The starting design is a nanobody directed at a helix-turn-helix domain-containing protein from Actinomycetes.

Target: MKAESRRAALTREELLALPAVIDLQTAARAFGMGRTKAYDLARAGEFPCRVLRINNIYHVPTAELLRVLGVSEDSTDPVDDGPER

Starting nanobody: QVQLVQSGGGLVQAGGSLRLSCAASVRDADIFNMGWYRQAPGKQRELVADIGSVIGPDYADSGKGRFTISRDNAKNTVYLQMNRLKPEDTAVYYCHARYTYKGAYEAWGQGTQVTVSS

Predicted starting complex, target first:
């Protein structure tokens, strides 16, 4: 049961050490999202950050993940925003 | 999708404690980060502390060791316990949340004044 979907203990340091591109499941853990929901949202183009599909595998640029999570090496207020909703 | 309602705050003497609360009213959204920012007169709004649904808490240096953030995921509520308050902590404190709903979005609370008298 503990296998995969909720391996949730990503620390801030671990996020900053991720490779430049990561798999969808790793990105989904950062949002507290299970595997099925992450895949469904990615297929619908509704995952919370940008997703790339390469060789039928979803990838997430780490910089996009960090930006959406509000985790920045800069540590300055990342007021950057997507839409103003 | 997400509305934040703050409570707590007020006037306290230096050395005292306050606990801020922020409850999220959520419809069809999942909050993945909540936290507190503050803005003192004439200064820029700055992060105080935040906590993720799965990522542990992080604190700005100004409150580290004195402030504790915690989150009740079942109630979508975040708390900031502030101990050993100093006059320099006087500011308007804002709750903040980041959430997913077909994309990623942010919400802000209305703000609450914290005043620490010497």
């Amino acid at each position: 049961m503990k296998a995969e979907s909720r391996r949730a203990a990503l620390t801030r340091e671990e996020l900053l050490a991720l490779p430049a591109v990561i798999d969808l499941q790793t990105a989904a853990r950062a949002f507290g999202m299970g595997r099925t929901k992450a895949y469904d949202l990615a297929r619908a183009g509704e995952f919370p950050c940008r997703v790339l599909r390469i060789n039928n595998i979803y990838h997430v640029p780490t910089a996009e993940l960090l930006r959406v999570l509000g985790v920045s090496e800069d540590s300055t207020d990342p007021v950057d925003d997507g839409p103003e909703r | 999708q997400v509305q934040l309602v703050q409570s707590g705050g007020g006037l306290v003497q230096a050395g005292g404690s306050l606990r801020l609360s922020c409850a999220a009213s959520v419809r069809d959204a999942d909050i993945f980060n909540m936290g507190w920012y503050r803005q003192a007169p004439g200064k820029q709004r700055e992060l105080v502390a935040d906590i993720g649904s799965v990522i542990g808490p992080d604190y700005a240096d100004s409150g580290k060791g004195r402030f504790t953030i915690s989150r009740d995921n079942a109630k979508n509520t975040v708390y900031l316990q502030m101990n050993r308050l100093k006059p320099e902590d006087t500011a308007v404190y804002y709750c903040h949340a980041r959430y997913t709903y077909k994309g990623a979005y942010e919400a802000w609370g209305q703000g609450t004044q914290v005043t620490v008298s010497s």

Residues are numbered sequentially along each chain, not by an antibody scheme. In CDR1, Asp30 forms a salt bridge with target Lys37, and Phe32 rests on target Phe31, Val68 and Leu69. In CDR2, Val54 meets target Ala8 and Ala30, Ile55 meets target Leu15 and Leu69, and Asp58 pairs with target Arg12. CDR3 lies along target Phe31, Glu46 and Pro48.

All structures and binding effects here are computed, and none is measured. Each mutant is made from the best design so far, called the template, and is compared with it.

After swapping phenylalanine 32 to histidine, glycine 56 to valine and aspartate 58 to glutamate, the predicted affinity is lower. The mutant has no reliable placement on the target. Histidine may be too polar for the hydrophobic patch under Phe32, or valine too large beside target Leu10, but the three effects cannot be separated.

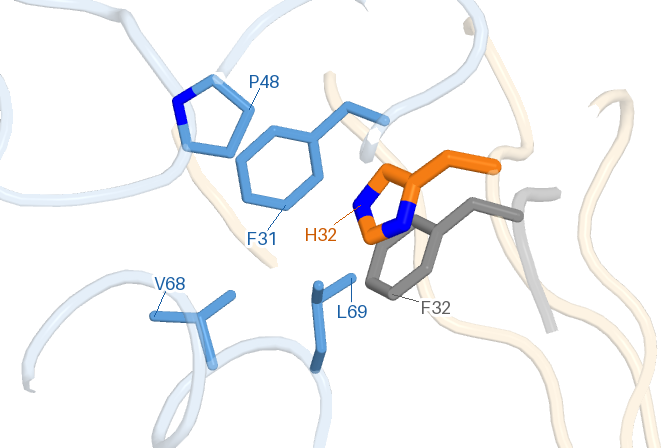
Phenylalanine 32 to histidine near target Phe31, Val68 and Leu69, with the old side chain gray, the new one orange and target residues blue. Only one of the repeated predictions is pictured each time, with dashes for its possible hydrogen bonds; the discussion ignores those that don't recur across predictions.

Assuming the binder acquires aspartate 58 to tyrosine, the complex is expected to be more stable. This CDR2 position gives up its salt bridge with target Arg12 but still lies against that residue. An aromatic ring can suit arginine's flat, charged end, and a neutral side chain may be cheaper to withdraw from water. This mutant becomes the template.

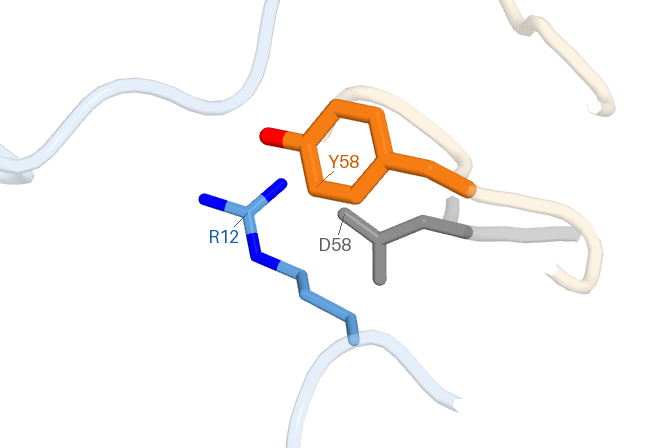
Aspartate 58 to tyrosine beside target Arg12.

With threonine 100 to isoleucine in place, modelled binding is about the same. In the template, this CDR3 threonine contacts target Pro48, and isoleucine reaches target Phe31 as well. The added hydrophobic contact brings no clear benefit, so the template stands.

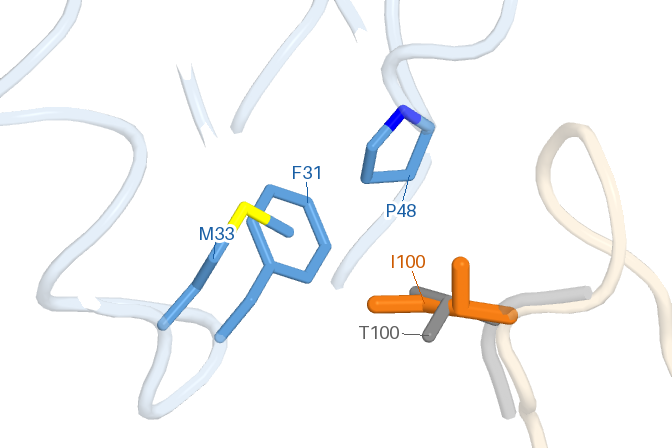
Threonine 100 to isoleucine near target Phe31, Met33 and Pro48.

Introduced into CDR1, asparagine 33 to glycine is a large setback for predicted binding. Asn33 only grazes target Leu69, yet the mutant cannot be positioned with confidence. Glycine may loosen the backbone next to the binder's Phe32.

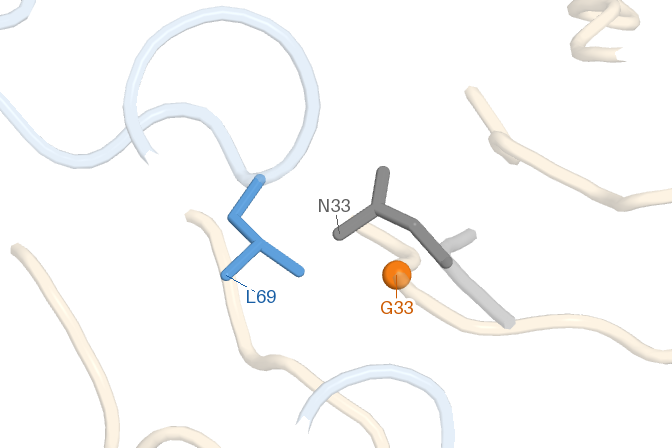
Asparagine 33 to glycine beside target Leu69.

Swap tyrosine 58 to asparagine and the binder is predicted to bind much like the template. Asparagine also lies against target Arg12, so the ring appears dispensable. The earlier gain may owe more to removing aspartate's charge. Tyr58 stays.

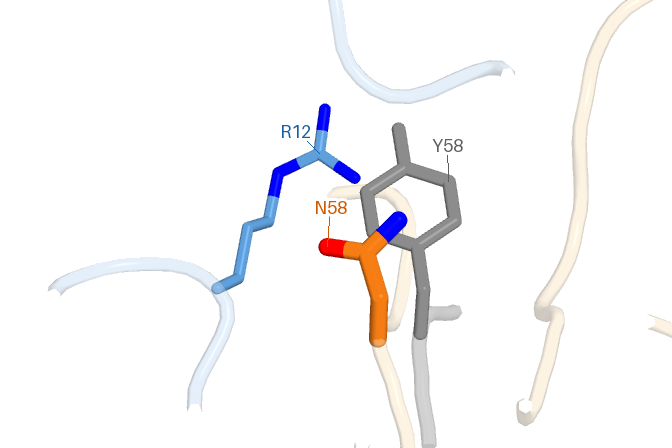
Tyrosine 58 to asparagine beside target Arg12.

After swapping isoleucine 55 to arginine, the computed affinity is far lower. Ile55 nestles against target Leu15 and Leu69, whereas the mutant finds no dependable fit. Burying a charge among leucines is probably costly, and target Arg12 may add repulsion.

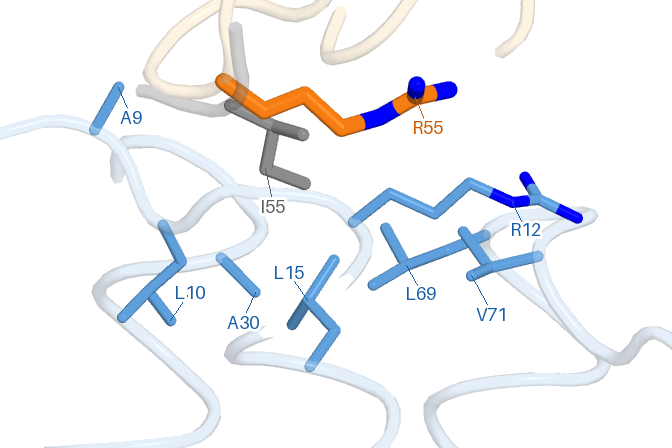
Isoleucine 55 to arginine near target Arg12, Leu15 and Leu69.

If the binder acquires glycine 103 to tyrosine, the complex is predicted to be less stable. Gly103 in CDR3 makes a backbone-to-backbone hydrogen bond with target Glu46, and with tyrosine the binding geometry becomes uncertain. That close approach may need glycine's small size or its freedom to bend.

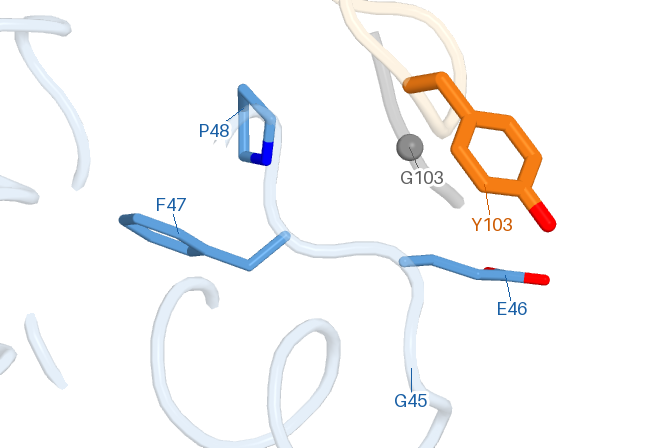
Glycine 103 to tyrosine near target Glu46, Phe47 and Pro48.

With arginine 98 to threonine in place, predicted binding is much weaker, and no trustworthy arrangement emerges. Arg98 merely brushes target Val68, Leu69 and Gly70, so its contacts do not explain the size of the loss. The long side chain may help support CDR3.

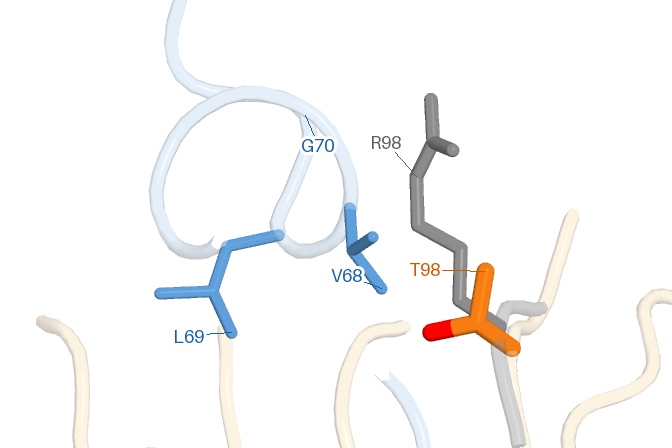
Arginine 98 to threonine, overlaid on the template's pose, near target Val68, Leu69 and Gly70.

Introduced into this binder, asparagine 33 to phenylalanine is a predicted setback. The ring makes fuller contact with target Leu69, and the binder's Asp50 gains a salt bridge with target Arg12. These additions do not account for the result, though a rigid ring may strain its surroundings.

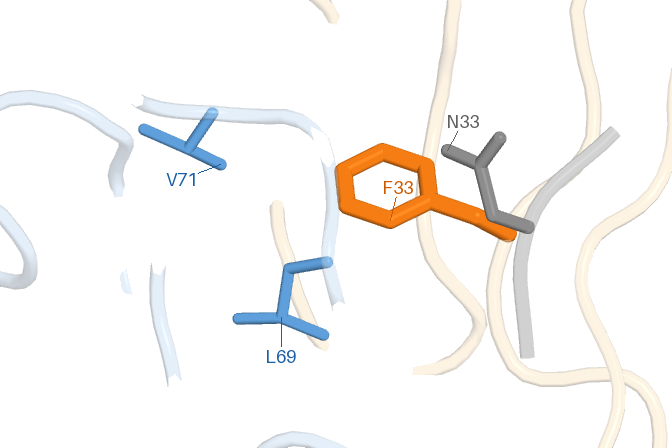
Asparagine 33 to phenylalanine near target Leu69 and Val71.

Swap phenylalanine 32 to tyrosine and the nanobody ends up a stronger predicted binder. The ring keeps its contacts with target Phe31, Val68 and Leu69, while the new hydroxyl hydrogen-bonds to the backbone of Val68, and the binder shifts on the target. Adding a polar anchor without losing hydrophobic packing plausibly explains the gain. This mutant is the new template.

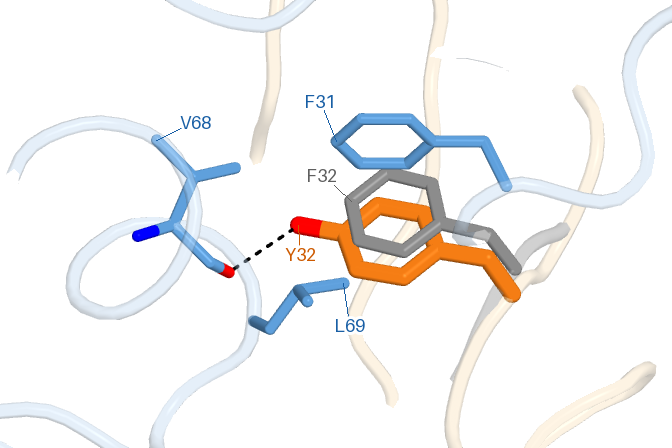
Phenylalanine 32 to tyrosine among target Phe31, Val68 and Leu69.

After swapping aspartate 30 to tryptophan, the modelled affinity is lower. The salt bridge with target Lys37 disappears and the binder moves. Tryptophan rests on target Gly32, and both it and the binder's Ser53 hydrogen-bond to the backbone of target Phe31. These contacts apparently fail to repay the lost charge pair.

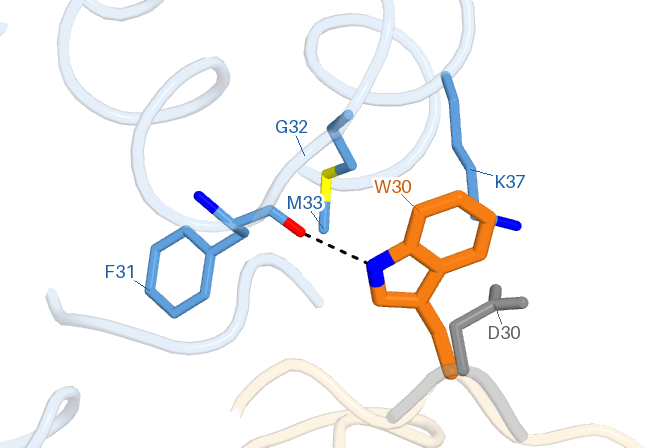
Aspartate 30 to tryptophan near target Phe31, Gly32 and Lys37.

Assuming the binder acquires alanine 104 to valine, the complex is expected to be far less stable. Ala104 in CDR3 sits against target Pro48, and the mutant has no convincing docked position. The space may admit a methyl group but not a branched side chain.

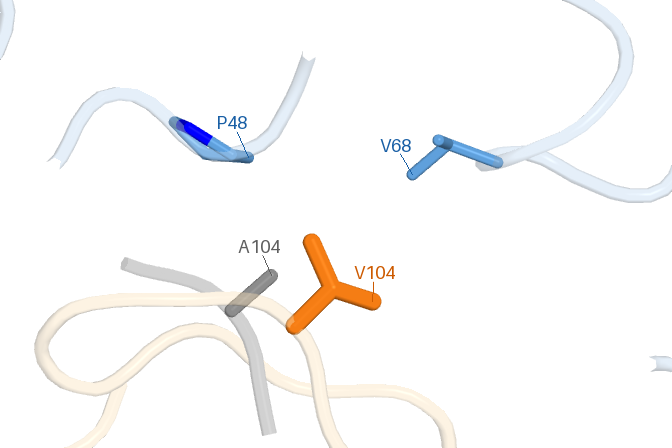
Alanine 104 to valine near target Pro48 and Val68.

With glycine 103 to threonine in place, computed binding is much weaker. The template's backbone bond to target Glu46 gives way to an unresolved binding mode. Threonine is much smaller than tyrosine, so the two results suggest a need for glycine itself.

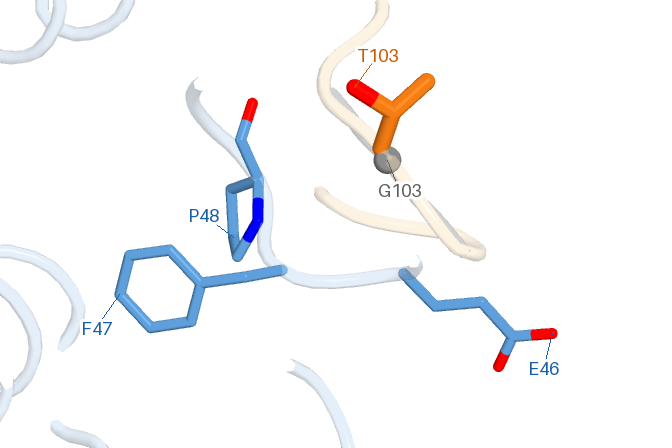
Glycine 103 to threonine, overlaid on the template's pose, near target Glu46, Phe47 and Pro48.

Introduced into CDR2, serine 53 to tryptophan is a setback for predicted binding. Serine lightly touches target Phe31 and Gly32, while tryptophan makes no lasting contact. The large ring seems to find no pocket here.

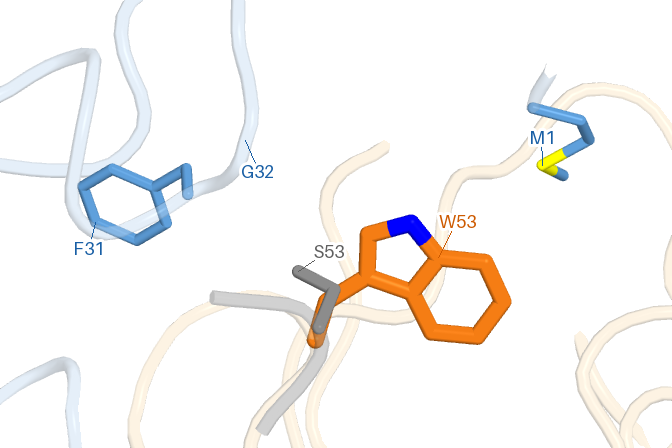
Serine 53 to tryptophan with target Met1, Phe31 and Gly32.

Swap aspartate 50 to glycine, isoleucine 55 to lysine and lysine 102 to phenylalanine, and the binder is predicted to be far weaker. Its placement becomes unreliable. In the template, Asp50 has no stable contact, Ile55 meets target Leu15 and Leu69, and Lys102 lies against target Glu46. A charge at 55 is suspect, given the arginine mutant, but any of these swaps could contribute.

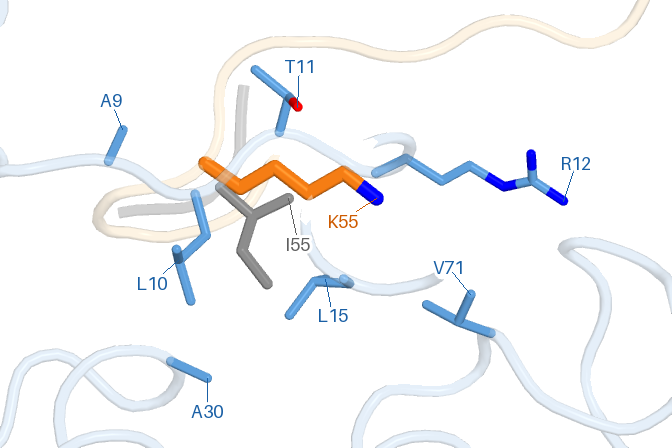
Isoleucine 55 to lysine, overlaid on the template's pose, near target Leu10, Arg12 and Leu15.

After swapping asparagine 33 to leucine, the predicted affinity is higher. Asn33 makes no consistent contact in this template, and leucine only skims target Leu69. The binder also shifts, bringing its Val54 against target Arg29. The benefit may be indirect, with leucine supporting CDR1 better than glycine and fitting more easily than phenylalanine, although those were tried before Tyr32 was present. Leu33 is carried forward.

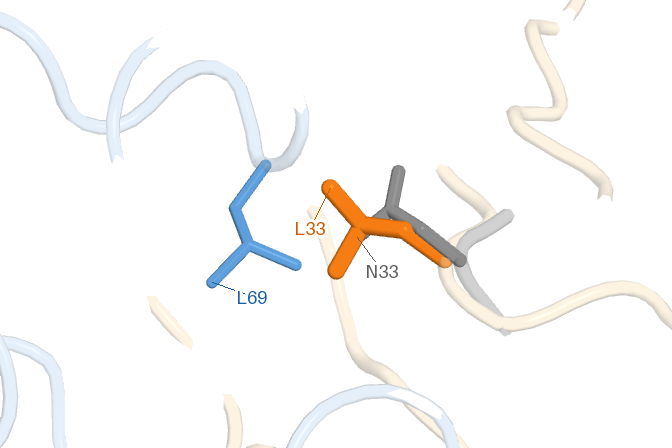
Asparagine 33 to leucine beside target Leu69.

Assuming the binder acquires serine 53 to proline, threonine 100 to isoleucine and tyrosine 105 to asparagine, the complex is expected to be more stable. Ile100 adds target Phe31 to its contact with target Pro48. Position 53 loses its light touch on target Phe31 and Gly32, and position 105 releases target Gly82 and Pro83. The binder's Arg98 gains a hydrogen bond to the backbone of target Val68, while its Val54 leaves target Arg29. Ile100 alone was neutral in an earlier template, and no single swap can take the credit. All three are kept.

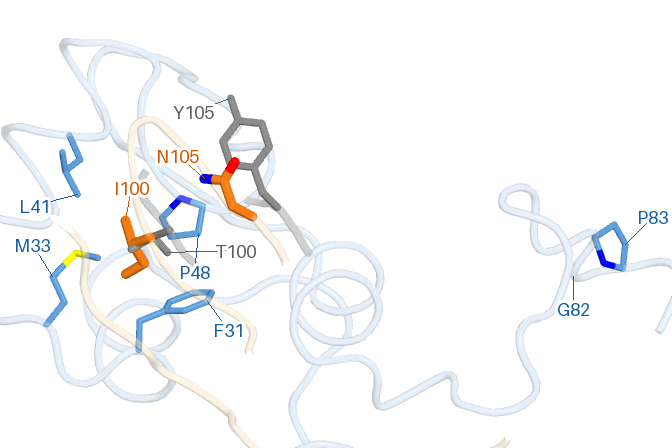
Threonine 100 to isoleucine and tyrosine 105 to asparagine, with target Phe31, Pro48, Gly82 and Pro83.

This mutant is the best design overall, with far better predicted binding than the start and a moderately confident modelled interface. It differs from the start by Tyr32, Leu33, Pro53, Tyr58, Ile100 and Asn105.

Final nanobody: QVQLVQSGGGLVQAGGSLRLSCAASVRDADIYLMGWYRQAPGKQRELVADIGPVIGPYYADSGKGRFTISRDNAKNTVYLQMNRLKPEDTAVYYCHARYIYKGANEAWGQGTQVTVSS

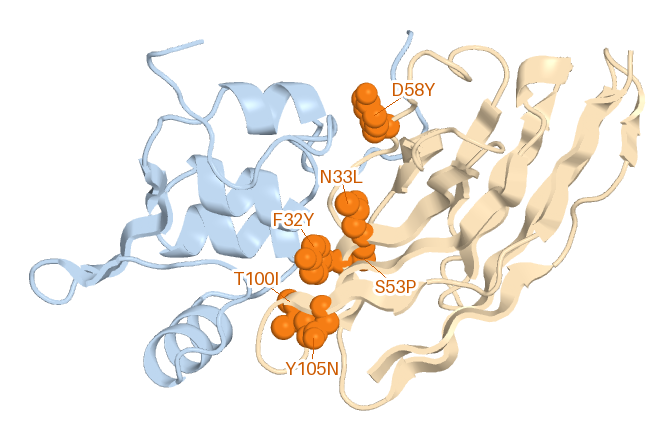
The final complex, with the target pale blue, the binder pale orange and the changed side chains as orange spheres.

The predictions favor a binder that covers the target's hydrophobic Phe31, Pro48, Val68 and Leu69 and anchors itself to nearby backbone. On the binder, that means tyrosine at 32 and arginine at 98, both bonding to target Val68, and a hydrophobic residue at 55 against target Leu69. Val54 and Gly56 add backbone hydrogen bonds to target Leu10 in the final model. CDR3 does best with glycine at 103 beside target Glu46 and alanine at 104 against target Pro48, while position 100 accepts threonine or isoleucine. Aspartate suits position 30 opposite target Lys37, leucine suits 33, and neutral tyrosine or asparagine suits 58 beside target Arg12.

The predictions disfavor positive charge at 55, larger residues at 103 or 104, threonine at 98, glycine or phenylalanine at 33, and tryptophan at 30 or 53, even where a swap creates new contacts.